Tuning a helical minibinder against zinc resistance-associated protein

The starting design is a 63-residue, three-helix minibinder. Its first two helices lie against an arginine-rich helical region of zinc resistance-associated protein from Pseudomonadota, while its first and third hold the target's hydrophobic N-terminal helix.

Target: MKTTLMKALGMLALGLMTGGAQADWNRGGPAYTQTRHQSQQIDARQDRQAERIRTARRTGQLTRSELRALMNEQHEIRAMERRFRADGVIKPREYRHLDRALDTASRHIRAEAHDRQARSAYGHPSRFN

Starting design: MTDEELEKLLDDLYDIVGKNYELYHNDEDFIDFFFTLRAFARDPEKYKDPLIEVLEKIIKSKQ

Co-folded model of the target and the binder:
């Protein structure tokens, strides 16, 4: 455990030494501008979905397992988006794939947060508190 | 750092820390790590110190 966390801190230190992302020095064309806009839209959607997940957990609407699964799904979408934009341009087919993945993730959040069994099992006020 | 190097760093941190659920005393630490990692992915320079702080908090809670 301690070695694992020390490895993580070492990785951050190396990233700090190499500086931040410096990808924009020759990428001013319309396709690159569109991809940056698309990425910002995807990021905004993921931010809203992540806040929905956080709120649902705080209000007792998610089990611990559901929280972890929903958050892992969000991580996978982020990784997919970065893979698709690796050459600086997200193709239309790739964008549609991300869009569908985000729609699916949104439906999963809604389903898990409104599951009456999860709500009943997670500390209905009549049981404790 | 290139985008490829950043992506590898993000994946490695998530695999080592995010997926290692035994590191977390409570769900708030997991959520804090996940949100901070996402912010770091978008702006590494701005969120590097917050990410370090979250990792140190997780280390401290393991004692």
């Amino acid at each position: 455990m301690k070695t694992t966390l020390m490895k993580a801190l070492g990785m951050l230190a190396l990233g700090l030494m190499t500086g931040g992302a410096q990808a924009d020095w020759n990428r001013g064309g319309p396709a690159y501008t569109q991809t940056r806009h698309q990425s910002q839209q995807i990021d905004a959607r993921q931010d809203r979905q992540a806040e929905r997940i956080r709120t649902a957990r705080r209000t007792g609407q998610l089990t611990r397992s559901e929280l972890r699964a929903l958050m892992n799904e969000q991580h996978e979408i982020r990784a997919m988006e970065r893979r698709f934009r690796a050459d600086g341009v997200i193709k239309p087919r790739e964008y549609r794939h991300l869009d569908r993945a985000l729609d699916t993730a949104s439906r999963h959040i809604r389903a898990e947060a409104h599951d009456r069994q999860a709500r009943s099992a997670y500390g209905h006020p009549s049981r404790f508190n | 750092m290139t985008d490829e190097e950043l992506e590898k760093l993000l994946d490695d941190l998530y695999d080592i820390v995010g997926k290692n659920y035994e590191l977390y005393h409570n769900d708030e630490d997991f959520i804090d790590f996940f949100f901070t990692l996402r912010a770091f992915a978008r702006d590494p320079e701005k969120y590097k110190d917050p990410l370090i702080e979250v990792l140190e908090k997780i280390i401290k809670s393991k004692q």

Nothing here was measured: all structures and effects on binding are a model's predictions. Each variant is made from, and compared with, the best design so far, called the reference. Residues belong to the binder unless marked as the target's.

1. D12 rests on target M11, Y21 lies against target R68, and Y24 grazes target R64. What do D12E, Y21P and Y24K do? Result: They are predicted to impair binding greatly. No reliable pose emerges. Proline probably disrupts helix 1, although the other mutations may contribute.

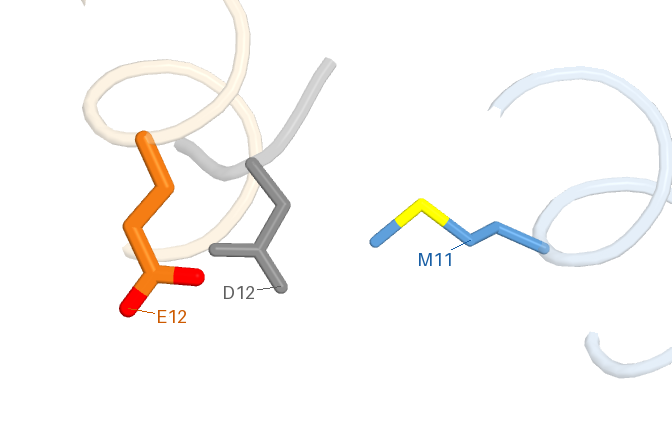
D12E overlaid on the reference pose near target M11, with the old side chain gray, the new one orange and target residues blue. The close-ups each come from a single predicted structure, whose polar contacts are dashed; a bond that most other predictions lack is treated as absent in the text.

2. N20 grazes target M1, R38 bonds to target Q46 and D47, and K48 contacts target L16. How do N20E, R38F and K48V fare? Result: Binding is predicted to improve greatly, and this becomes the reference. E20 meets target M1 and L5, F38 lies against target Q74, H75 and R78, and V48 adds target L12. Broader packing may explain the gain, but no single mutation can be credited.

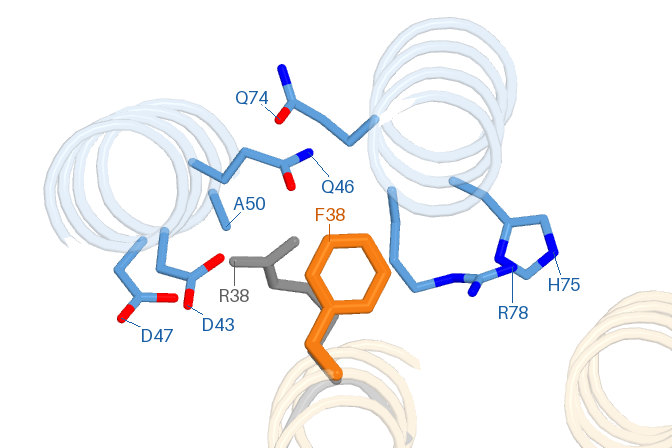
R38F among target Q46, D47, Q74, H75 and R78.

3. E7 forms salt bridges with target R78 and R82, and D27 with target R57. F35 covers target A50, E51 and R54, while K62 meets target M1 and L5. What follows from E7D, D27A, F35H and K62A? Result: The set is predicted to impair binding severely. The binder cannot be placed confidently, perhaps because salt bridges and nonpolar packing suffer together.

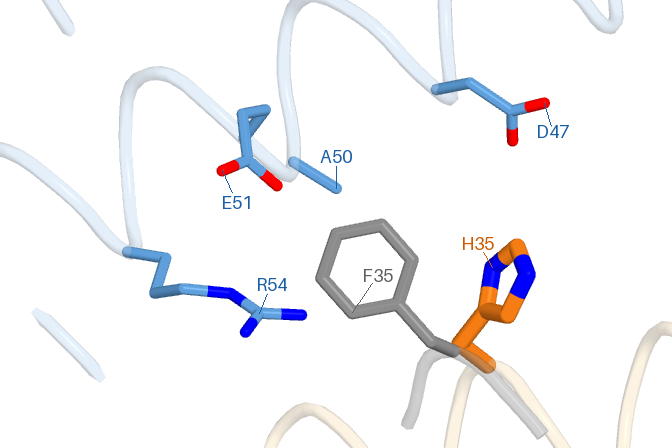
F35H overlaid on the reference pose near target A50, E51 and R54.

4. F34 contacts target A50, M71 and Q74, and A41 has a backbone hydrogen bond to target R82. What about F34Y with A41G? Result: This pair is predicted to impair binding. Y34 hydrogen-bonds to target N72 and the target R68 backbone, and G41 keeps its bond. The loss of D3 and L6 contacts with target R82 may outweigh those gains.

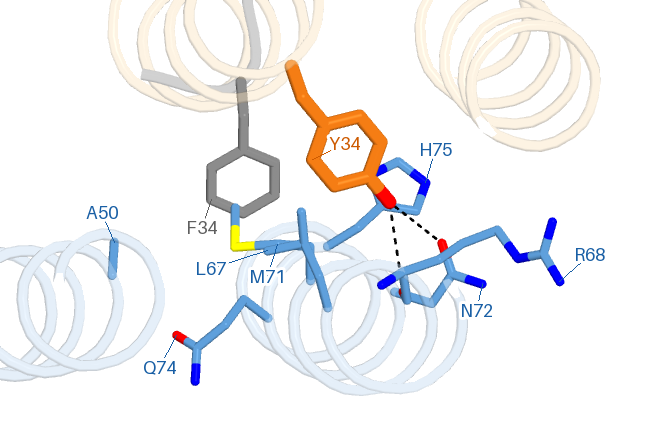
F34Y beside target R68, M71 and N72.

5. I31 sits against target R54, L67 and M71, and A41 bonds to target R82. What happens when I31D accompanies A41G? Result: The variant is predicted to improve binding and becomes the reference. D31 keeps target L67 and forms a salt bridge with target R57, while G41 retains its bond. The new charge pair is a plausible cause, though it is not isolated.

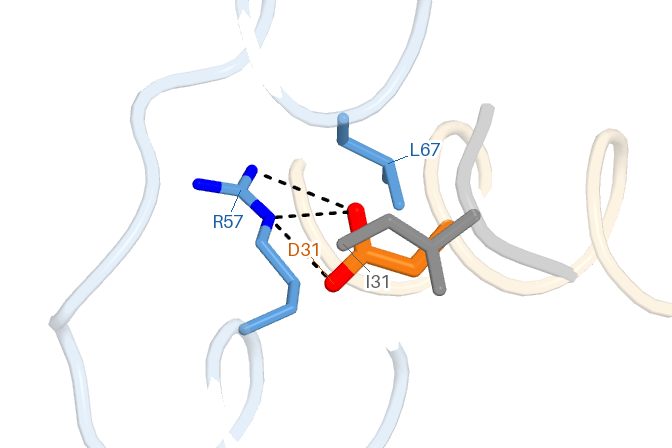
I31D near target R57 and L67, with the old binder overlaid on the new pose.

6. E5 grazes target M11, E20 contacts target M1, D31 pairs with target R57, and R42 with target D43 and D47. How do E5L, E20L, D31A and R42F affect binding? Result: They are predicted to impair it sharply. No dependable pose remains, plausibly because nonpolar side chains cannot replace the salt bridges at either end of helix 2.

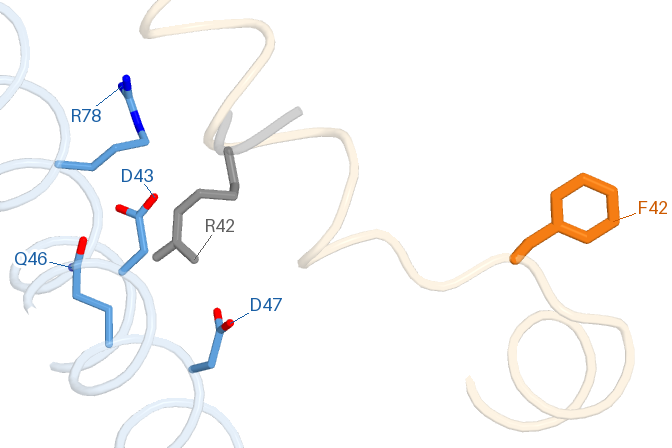
R42F overlaid on the reference pose near target D43, Q46 and D47.

7. D3 and L6 graze target R82, F30 contacts target R64 and L67, and F34 meets target R68 and M71. What do D3Y, L6F, F30I and F34M do? Result: Predicted binding is essentially unchanged, and the reference stays. Y3 and F6 remain peripheral, I30 loses steady contact, and M34 keeps both partners. These positions appear tolerant, at least in combination.

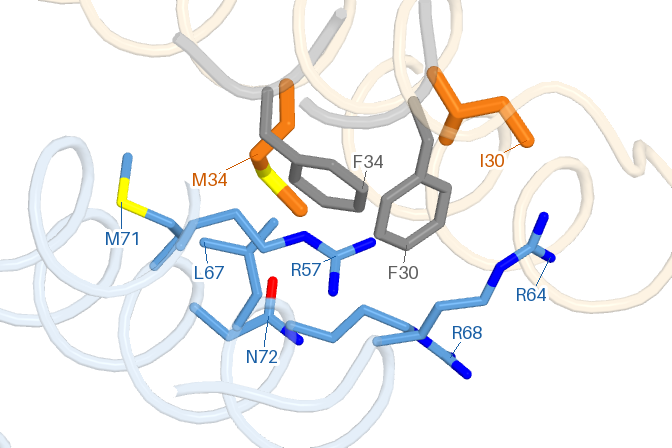
F34M and F30I beside target R64, L67, R68 and M71.

8. Loop residue H25 grazes target R64, and F34 meets target R68 and M71. V48 contacts target L12 and L16, and I52 target L9 and L12. What comes of H25L, F34Y, V48K and I52A? Result: Together they are predicted to improve binding, and all four carry forward. L25 gains a backbone hydrogen bond to target R64, Y34 keeps both partners, and K48 and A52 touch only lightly. The loop bond may help, as may new packing of L13 and Y21 on target A8 and L5.

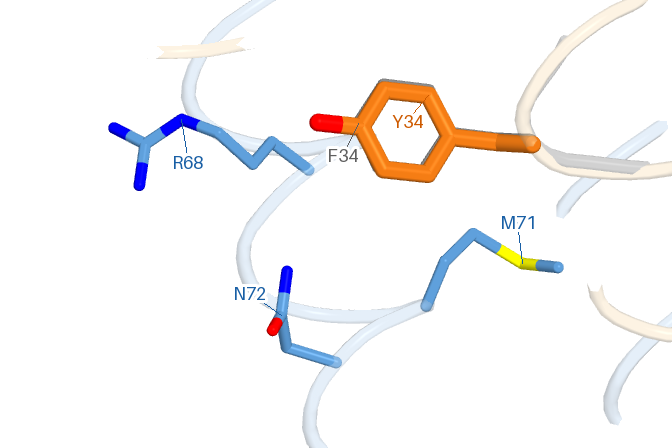
F34Y with target R68, M71 and N72.

9. Y14 lies on target M71, N72 and H75, and F38 on target Q46, A50, M71 and Q74. L6 and A52 make only glancing contacts. How do L6Q, Y14E, F38N and A52I fare? Result: They are predicted to impair binding. I52 packs more fully, but E14 hardly reaches the target and N38 retains only target M71. Trading two rings for smaller polar groups probably costs too much packing.

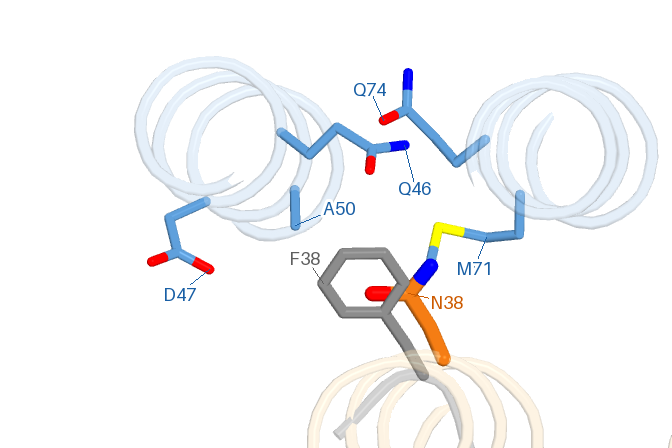
F38N among target Q46, A50, M71 and Q74.

10. E7 pairs with target R78 and R82, L10 grazes target H75 and R78, and D11 hydrogen-bonds to target H75. What about E7P, L10M and D11E? Result: The combination is predicted to impair binding. All three new residues merely brush the target. Lost polar bonds, and a proline within helix 1, are likely reasons.

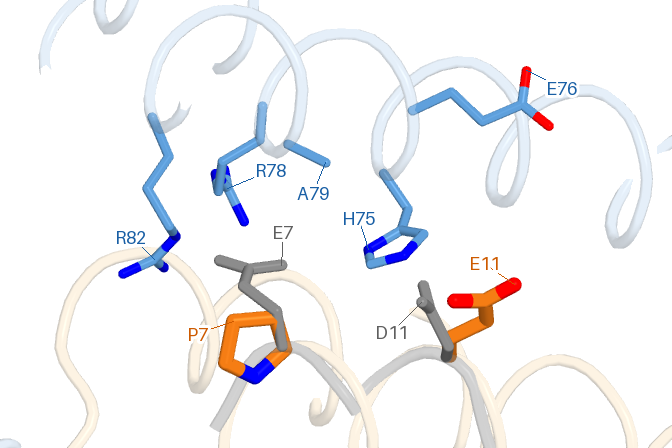
E7P and D11E near target H75, R78 and R82.

11. D12 lightly touches target T4, as loop residue N26 does target R64. What do D12E and N26M do? Result: They are predicted to impair binding greatly. The model finds no reliable pose, which such light contacts do not explain. D12E also appears in variant 1, but never alone.

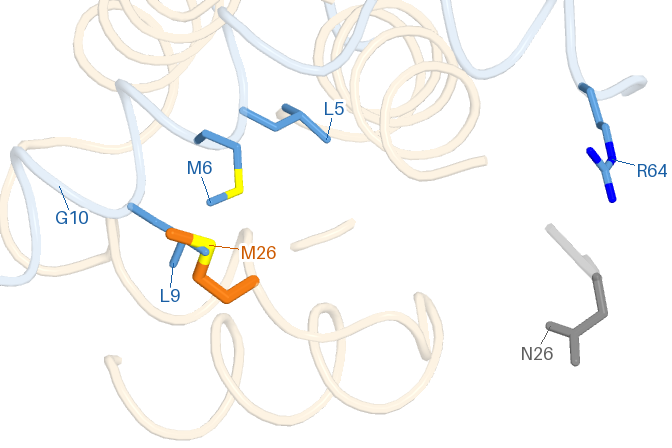
N26M overlaid on the reference pose with target L5, M6, L9 and R64.

12. F38 contacts target Q46, A50, M71 and Q74, while A52 grazes target L9 and L12. What happens when F38R and A52I restore the starting residues? Result: Binding is predicted to stay about level, so the reference stands. R38 pairs with target D47 and lies along target A50 and M71, and I52 settles against both leucines. Arginine's long chain may substitute for the ring, a caution against crediting variant 2 to F38 alone.

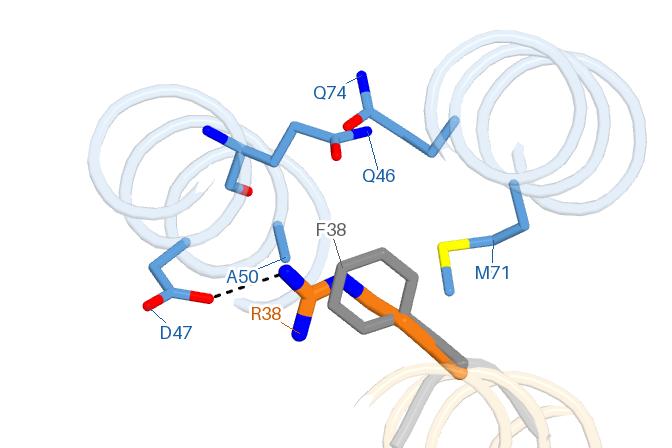
F38R beside target Q46, D47, A50 and M71.

13. Y14 covers target M71, N72 and H75. D27 pairs with target R57 and R64, and R42 with target D43 and D47. What follows from Y14S, D27R and R42D? Result: This variant is predicted to impair binding severely. It has no trustworthy pose. Both charge reversals probably turn attraction into repulsion, while serine removes a packing surface.

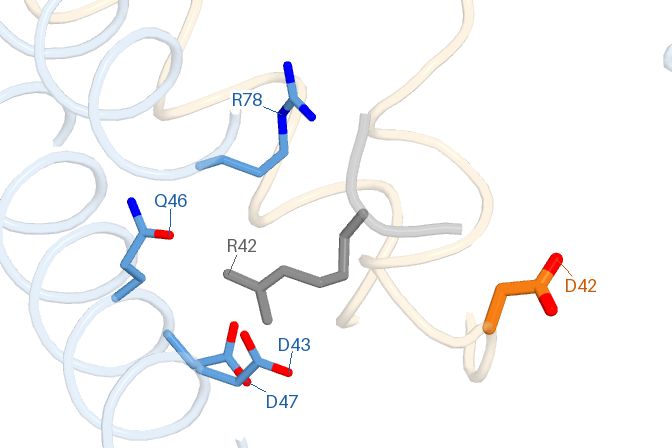
R42D overlaid on the reference pose near target D43 and D47.

14. L25 bonds to target R64, D31 to target R57, and R42 to target D43 and D47, while F38 sits by target A50 and M71. How do L25H, D31A, F38P and R42K fare? Result: They are predicted to impair binding greatly, leaving the pose uncertain. Lysine preserves charge, but alanine removes a salt bridge and proline likely distorts helix 2.

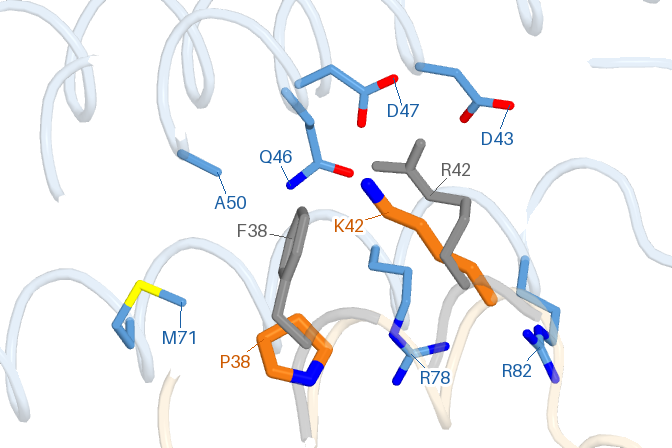
F38P and R42K overlaid on the reference pose near target D43, D47, A50 and M71.

15. E7 pairs with target R78 and R82, and D31 with target R57. Y14 covers target M71, N72 and H75, and E45 grazes target M17. What do E7L, Y14N, D31E and E45H do? Result: The four are predicted to impair binding sharply. No convincing pose appears, possibly because helix 1 loses both an acid and a ring.

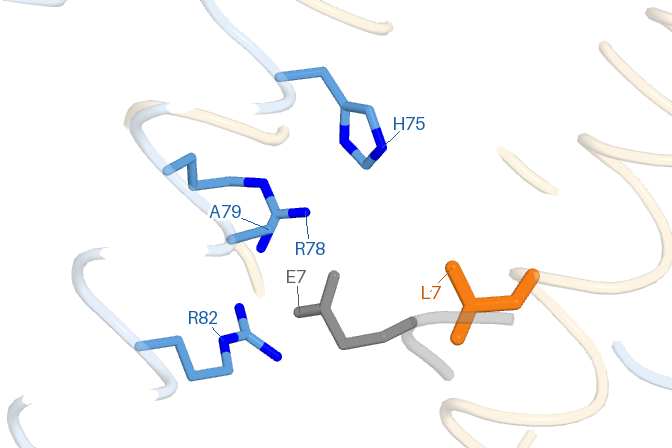
E7L overlaid on the reference pose near target R78, A79 and R82.

16. D11 bonds to target H75 and L25 to target R64, while Y21 rests on target L5 and L51 on target L12. What about D11N, Y21Q, L25E and L51M? Result: This set is predicted to impair binding greatly. N11 keeps its bond and M51 moves to target L16, but Q21 leaves target L5, and both E25 and E22 lose their bonds to target R64. Loosening around the end of helix 1 may be responsible.

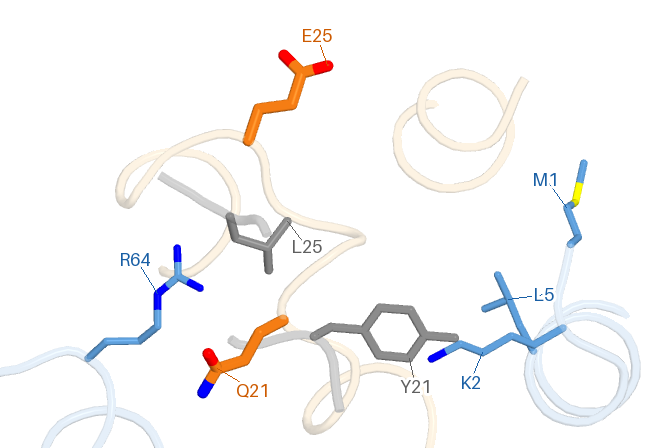
Y21Q and L25E near target L5 and R64.

17. E7 pairs with target R78 and R82, L13 contacts target A8, and Y21 meets target L5. What comes of E7W, L13V and Y21E? Result: They are predicted to impair binding. The pose shifts, with W7 lying on target R82, V13 adding target L9 and L12, and E21 only grazing target R68. The new packing apparently fails to repay the lost salt bridges and tyrosine contact.

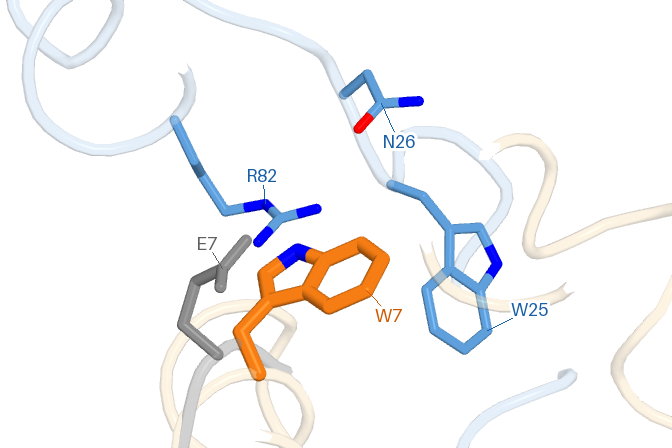
E7W near target W25, N26 and R82, with the old binder overlaid on the new pose.

18. Y14 covers target M71, N72 and H75, whereas P44 has no lasting contact. How do Y14F and P44A affect binding? Result: They are predicted to impair it greatly. The pose shifts, F14 loses target M71, and E7 loses its salt bridge to target R78. The hydroxyl may help position the ring, or P44 may shape the start of helix 3; this variant cannot separate the two.

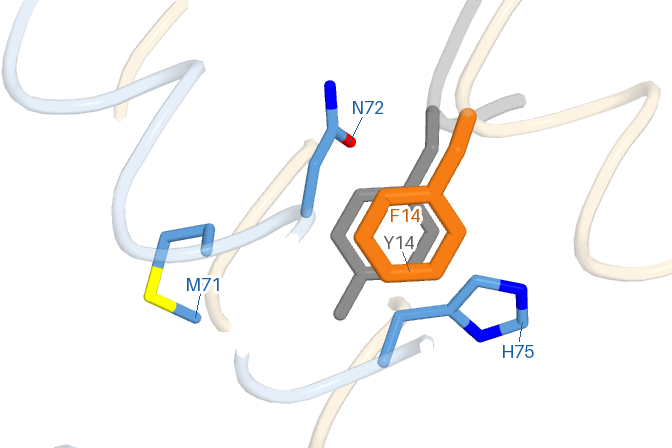
Y14F beside target M71, N72 and H75.

The best design is variant 8, predicted to bind far better than the start, with a confidently modelled interface. It carries N20E, H25L, I31D, F34Y, R38F, A41G and I52A, while position 48 has returned to lysine.

Final design: MTDEELEKLLDDLYDIVGKEYELYLNDEDFDDFYFTLFAFGRDPEKYKDPLAEVLEKIIKSKQ

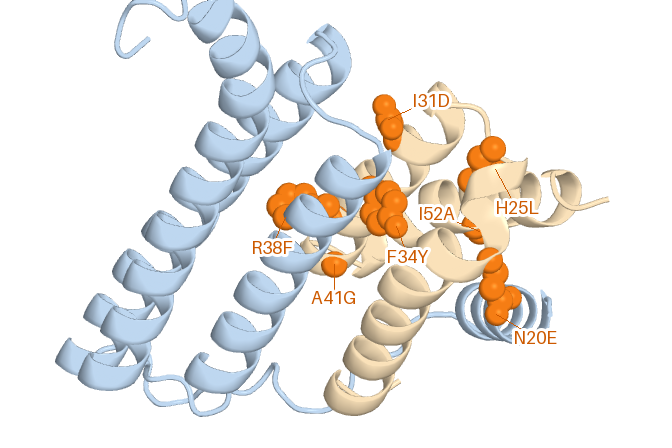
The final complex, with the target pale blue, the binder pale orange and side chains that differ from the start as orange spheres.

The predictions favor matched charges: E7 facing target R78 and R82, D27 facing target R57 and R64, D31 facing target R57, and R42 facing target D43 and D47. Between these, they favor bulky side chains around target M71, namely Y14, F35, and phenylalanine or perhaps arginine at 38. Position 34 accommodates phenylalanine, tyrosine or methionine. Y21, L51, L55, I58 and I59 supply a hydrophobic face for target L5, L9 and L12, while E22 and L25 hold target R64 through backbone bonds.

Because mutations always come in groups, these preferences are inferences. The predictions argue against removing or reversing the paired charges, replacing Y14 or Y21, and putting proline inside the contacting helices. Even conservative-looking mutations such as D12E and Y14F deserve caution.